Scientist: The target is a PadR family transcriptional regulator from the TACK group, possibly just one domain of it: MIPMPRSYHGHGALRGLVLWVLSQSPANGAEIISTIEKMWWGLWRPSPGAVYPLLSSMAEEGVISRGPDGRYELTERGRRELEESYWVPQRKPMSVDVAIEELDGYVRYLEEVRGSGSLAGRGKRIAEIAERLRRLSEDA

The starting design is an 83-residue minibinder: SKRLLRKLQKPEVKATLRLMDGDDPDQVAADGKADVRDIARKSTAPDAQQEGNKAMRVLDEMAQYAKDGKLLKALLVAPPAYQ

Here is the predicted structure of the unmutated complex.
Amino acid sequence: MIPMPRSYHGHGALRGLVLWVLSQSPANGAEIISTIEKMWWGLWRPSPGAVYPLLSSMAEEGVISRGPDGRYELTERGRRELEESYWVPQRKPMSVDVAIEELDGYVRYLEEVRGSGSLAGRGKRIAEIAERLRRLSEDA
Amino acid sequence: SKRLLRKLQKPEVKATLRLMDGDDPDQVAADGKADVRDIARKSTAPDAQQEGNKAMRVLDEMAQYAKDGKLLKALLVAPPAYQ
């Protein structure tokens, strides 16, 4: 049975893979996801809901920095962490804040792939989701 | 053969994901090797035993790195560009 990807991973393993990918070349979130998927023969693709909040957290910690083109690079601190890579579980329990973070991650993915025409024909589906989110914000 | 190699990738990916979830490395390797042996036994490819043995060595190496606390290295054993 092929394991399902977990969208709620805070595992240090994904963090380590991100550090490793960025050590090879600067990359944005979509490029990181694509690189990892290719590394595992297309059989595993990390979710944007897990990757983008992780990138934000790593940038906030000063482990990576985001350049003007949206690509991340390792900082000196990030390089040191990669060299000392030990497994550290970083699991977050599901909460409203985590759910909002993951939604933001998916939106950032869509923004990054928009230039390729990947959103063509999907505007109505996106608008429906946006309206549901707007209603949630009105009830908060 | 390419078909055999693709079949042998699945136990390695499964092992990778189980190690990421914190599963016991010895059990991960044992389960993966059982899958590899079954794939190799059912294959008609002339290189089935050789390729199965390579995949089992990969699984053992992954488990050893994970037991040594070097999880990132364990995950990077299987992808060919990083061996």

What does the site look like?

Colleague: It is largely hydrophobic and rich in tryptophan. Binder helix 1 lies against target W40, W41, L43 and W44, while helix 4 covers target A13, L17, W20 and W87 and also reaches W40 and W41. All structures and binding effects here are computed, not measured. Each step modifies the reference, meaning the best design so far.

Scientist: What happens with L17F and L71Y together?

Colleague: Predicted affinity falls sharply, so the start remains the reference. Binder F17 keeps the leucine's contact with target W44 and adds P5. Binder Y71 keeps target W87 but trades A13 for P89, and binder V13 loses target W41. The larger rings may disturb the fit, though neither can be blamed individually.

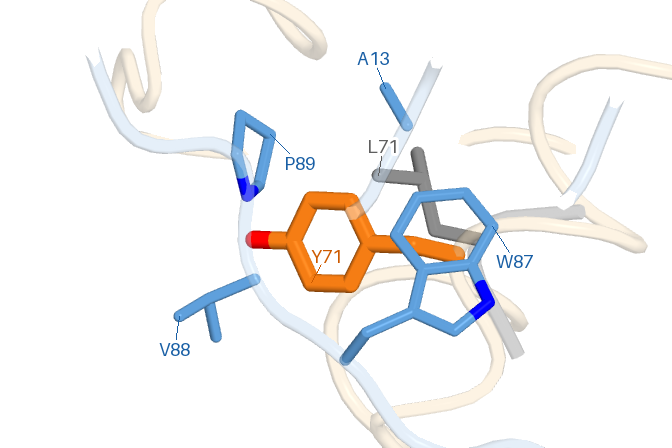
L71Y near target A13, W87 and P89, with the old side chain gray, the new one orange and target residues blue. Throughout, dashed lines are the polar contacts of just the one model drawn; the text follows the consensus of the predictions, so the two can differ.

Scientist: And L76R, in helix 4?

Colleague: It ranks far worse and is dropped. The leucine rests against target W20, whereas the arginine has no reliable modelled position. A long, charged side chain probably suits this greasy surface poorly.

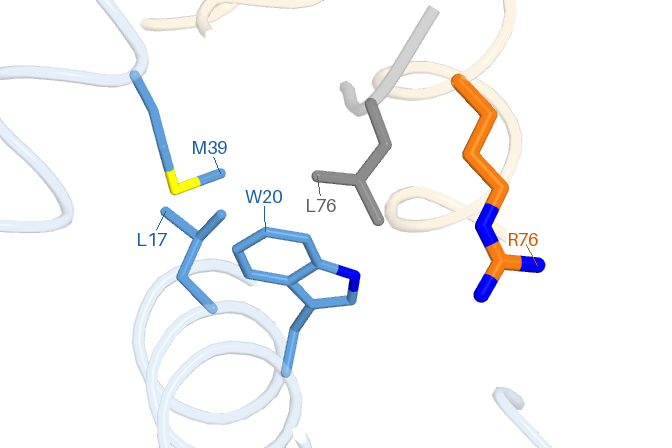
L76R with target L17, W20 and M39.

Scientist: How about P11V with R18S, both in helix 1?

Colleague: The pair comes out ahead in the prediction and becomes the reference. Neither position consistently touches the target, before or after. Elsewhere, binder K10 gains target L43, binder T16 loses its hydrogen bond to target W40, and binder Y82 leaves target W20 and M39. These shifts don't readily explain the gain. Removing a proline might steady the helix, but the substitutions aren't separated here.

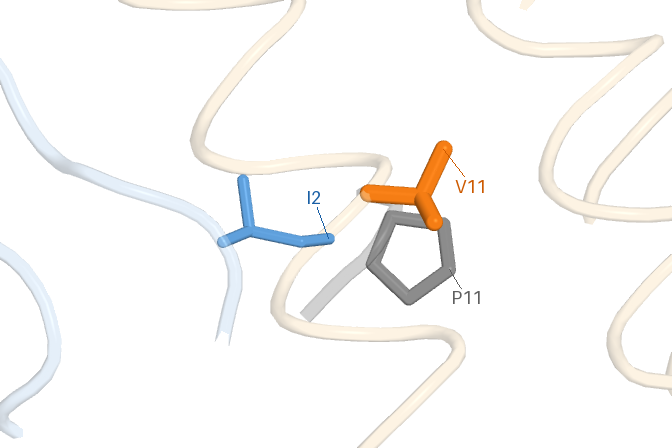
P11V with target I2.

Scientist: What does L75I do?

Colleague: The ranking is about level, and the reference stays. The helix 4 leucine sits against target A13 and L17; isoleucine only grazes those and W40. Binder Y82 regains target W20 and M39, which may offset the looser fit.

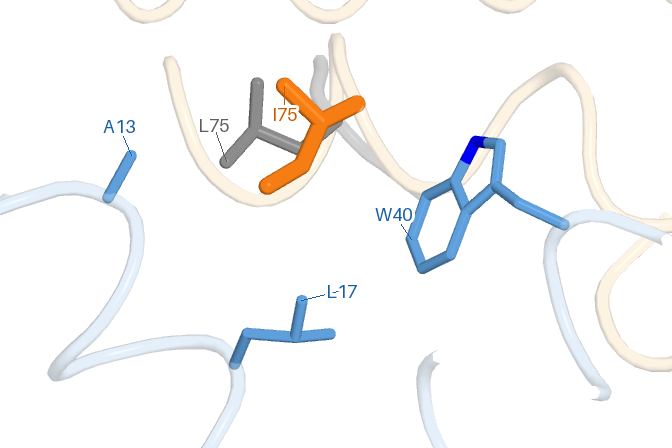
L75I with target A13, L17 and W40.

Scientist: And P80F, further along that helix?

Colleague: Predicted affinity rises, and F80 joins V11 and S18 in the reference. Proline touches target W41, while phenylalanine lies against target W20 and M39 instead. An aromatic ring can cover a broad area of tryptophan and methionine, which plausibly accounts for the gain.

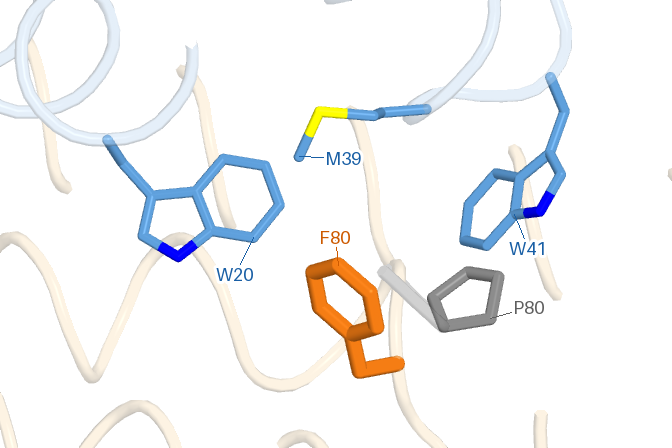
P80F with target W20, M39 and W41.

Scientist: How does L75I fare with F80 present?

Colleague: It makes no real difference to the prediction and isn't kept. Either side chain contacts target L17, so these equally sized hydrophobic residues seem to do the same job.

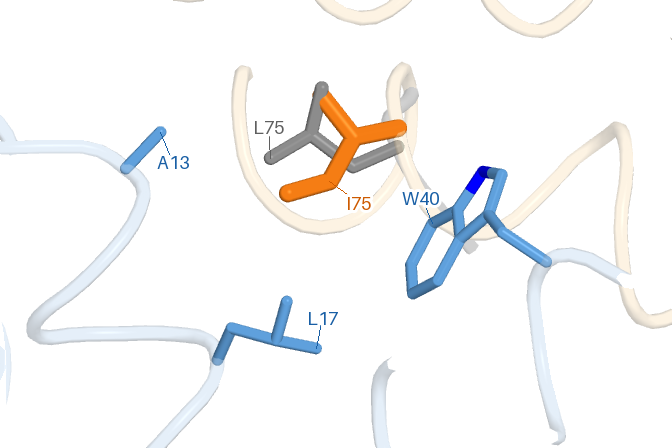
L75I with target A13, L17 and W40.

Scientist: What about the neighbouring proline, with P79L?

Colleague: That comes out far behind in the prediction, so proline stays. Leucine retains the proline's contacts with target M39 and W40 and adds W41, but binder F80 loses target M39. The extra bulk may displace the phenylalanine, or the proline may help shape this part of the helix.

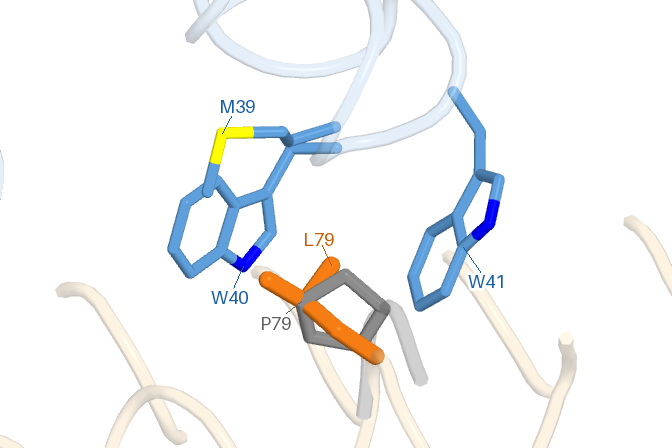
P79L with target M39, W40 and W41.

Scientist: Suppose S18R is combined with L75I?

Colleague: Predicted affinity holds roughly steady, and neither is adopted. Binder position 18 makes no lasting contact as serine or arginine. Binder I75 touches target A13 as well as L17, with no evident benefit.

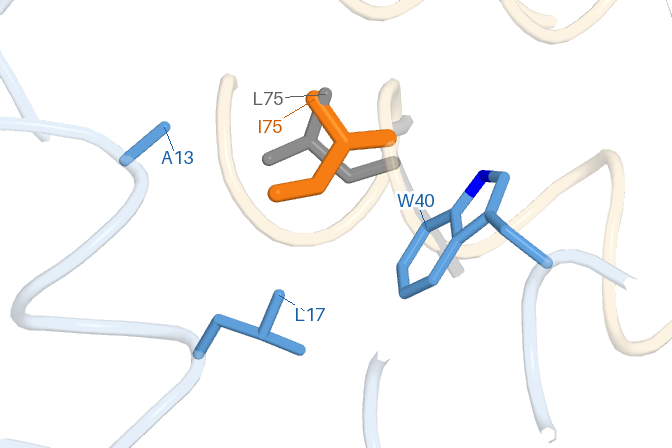
L75I with target A13, L17 and W40.

Scientist: What comes of I39V in the binder's helix 2?

Colleague: It ranks about the same, leaving the reference unchanged. Both side chains are away from the target, and the binder appears to tolerate losing one carbon there.

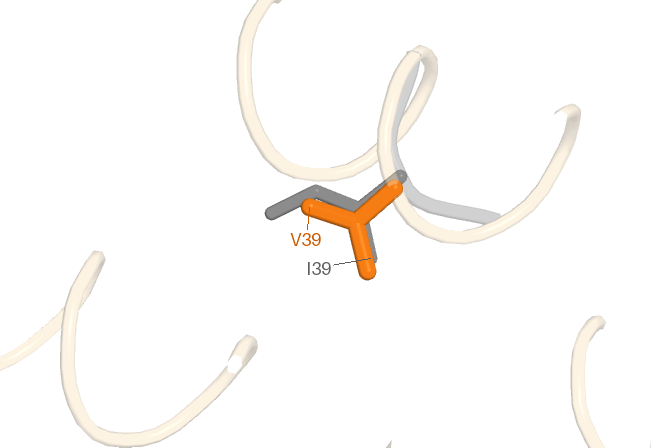
I39V, with no target residue close enough to be drawn.

Scientist: And D21N together with L75F?

Colleague: This pair ranks worse and is set aside. In the reference, binder D21 in helix 1 hydrogen-bonds to target H9; neutral asparagine merely brushes target S7. Binder F75 exchanges target L17 for A13 and W87, while binder L71 loses target A13 and binder K10 gains target I2. The missing hydrogen bond could be responsible, as could the ring intruding on L71's place.

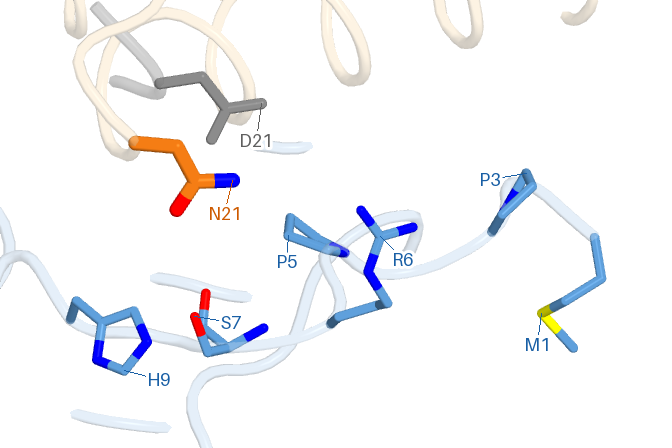
D21N with target R6, S7, H9 and nearby residues.

Scientist: How does A30K with L75I compare?

Colleague: It is essentially tied in the prediction, so the reference stands. Binder position 30, in helix 2, doesn't engage the target as alanine or lysine, and isoleucine again preserves the contact with target L17.

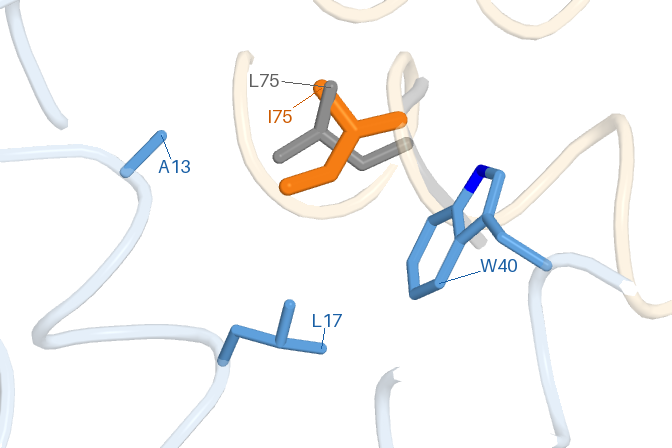
L75I with target A13, L17 and W40.

Scientist: What about G69F with L71V?

Colleague: There is a large fall in predicted affinity, and both are discarded. Binder G69, in a loop, skims target S85, Y86 and W87, while binder L71 nestles against target A13 and W87. Neither replacement can be placed with confidence. The loop may need glycine's small size or flexibility, or valine may be too short; this step can't distinguish them.

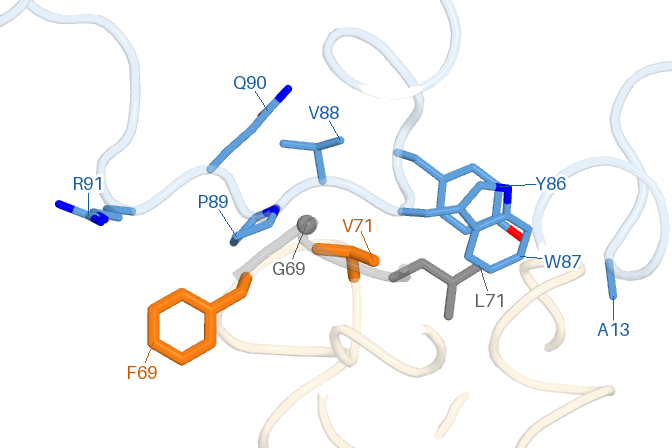
L71V and G69F with target A13, Y86, W87 and nearby residues.

Scientist: What does an aromatic residue do at 76, with L76Y?

Colleague: The design ranks much worse, and leucine is retained. Tyrosine extends the contact from target W20 to L17 and M39, but binder F80 loses target M39. Tyrosine and arginine are both larger and more polar than leucine, which suggests this spot needs a compact, nonpolar side chain.

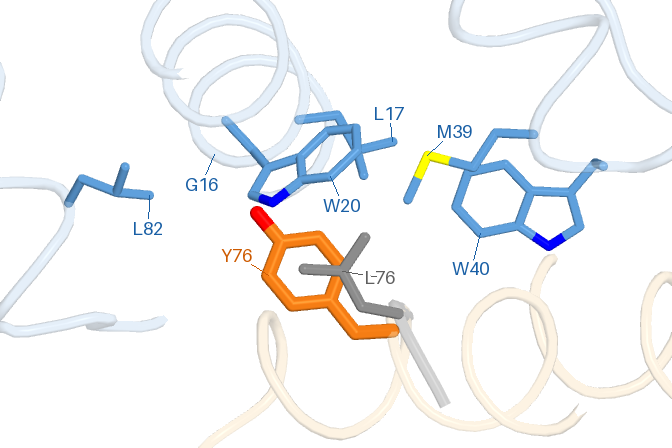
L76Y with target L17, W20, M39 and nearby residues.

Scientist: And S18R by itself?

Colleague: The prediction hardly moves, so serine stays. Neither residue holds on to the target. That hints that P11V mattered more in the earlier pair, although it is never tested alone and the reference has since gained F80.

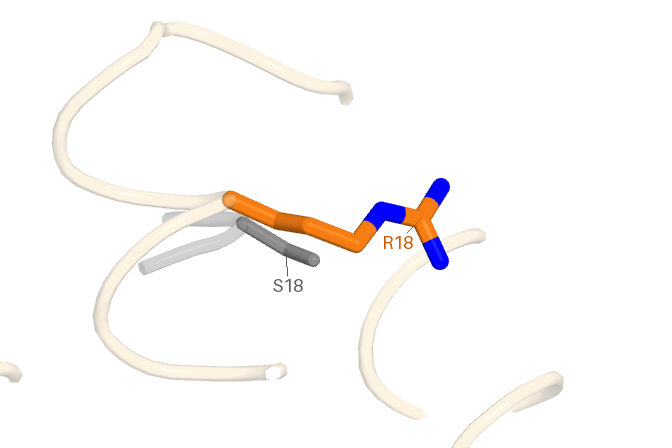
S18R, with no target residue close enough to be drawn.

Scientist: What happens with D21P?

Colleague: It comes out behind in the prediction and isn't carried forward. The aspartate's hydrogen bond to target H9 gives way to a proline contact with target R91. Asparagine also loses that bond, so it may be worth keeping, though proline could additionally distort the helix.

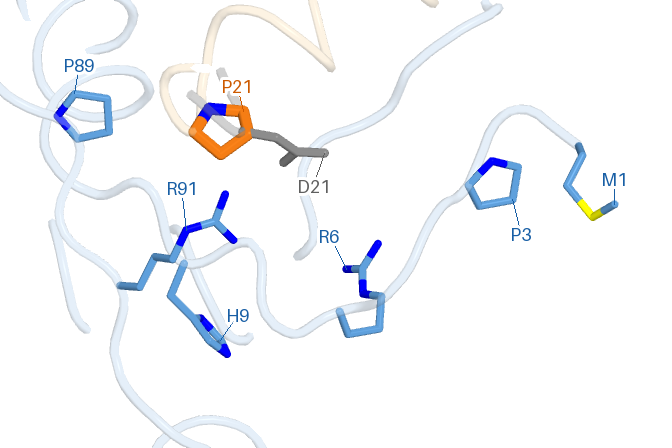
D21P with target R6, H9, R91 and nearby residues.

Scientist: And T16V with K73L?

Colleague: Predicted affinity falls steeply, and the reference is unchanged. Binder T16, in helix 1, both rests against target W40 and, in the current reference, hydrogen-bonds to it. Valine has a similar shape but no hydroxyl, so only the nonpolar contact survives. In helix 4, binder K73 lightly touches target S85, and leucine doesn't. Binder F80 also loses target M39. The lost hydrogen bond is a plausible cause, but K73L may contribute.

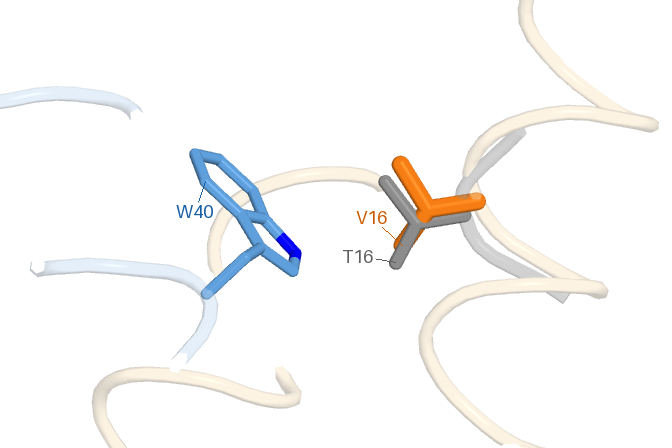
T16V with target W40.

Scientist: Which design is best overall?

Colleague: The one carrying P11V, R18S and P80F, which ranks better than the start and has a confidently predicted interface: SKRLLRKLQKVEVKATLSLMDGDDPDQVAADGKADVRDIARKSTAPDAQQEGNKAMRVLDEMAQYAKDGKLLKALLVAPFAYQ

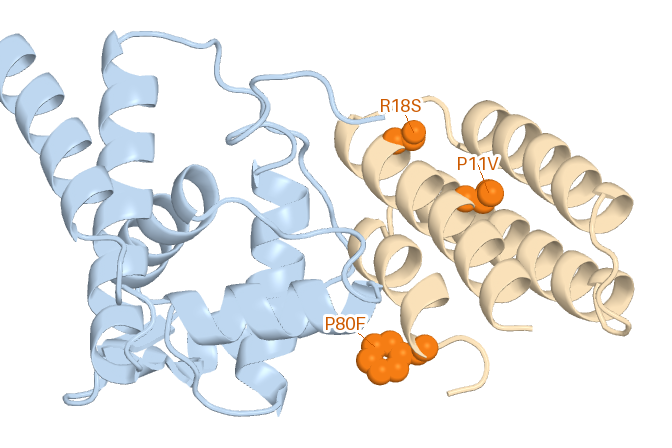
The whole final complex, with the target pale blue, the binder pale orange and side chains that differ from the start as orange spheres.

Scientist: So what does this target want from a binder?

Colleague: The predictions favor a closely fitted hydrophobic face on two helices. In helix 4, that means an aromatic F80 against target W20 and M39, compact P79 beside target M39 and W40, and L76 on target W20. Binder position 75 accepts leucine or isoleucine against target L17. Binder L71 and L72 extend the patch over target A13, G16 and W87, though L71 is changed only in pairs and L72 is never varied.

In helix 1, binder V13, L17 and M20 supply nonpolar contacts around target W40, W41, L43 and W44. The preferred designs keep the hydroxyl of binder T16 for target W40 and the carboxylate of binder D21 for target H9. Binder positions 18, 30 and 39 tolerate the substitutions tried.

The predictions argue against larger, more polar residues at binder position 76, leucine at 79 and proline at 21, and less directly against changing G69 or L71. Additional contacts are no guarantee of improvement, especially when they come with F80 losing its hold on target M39.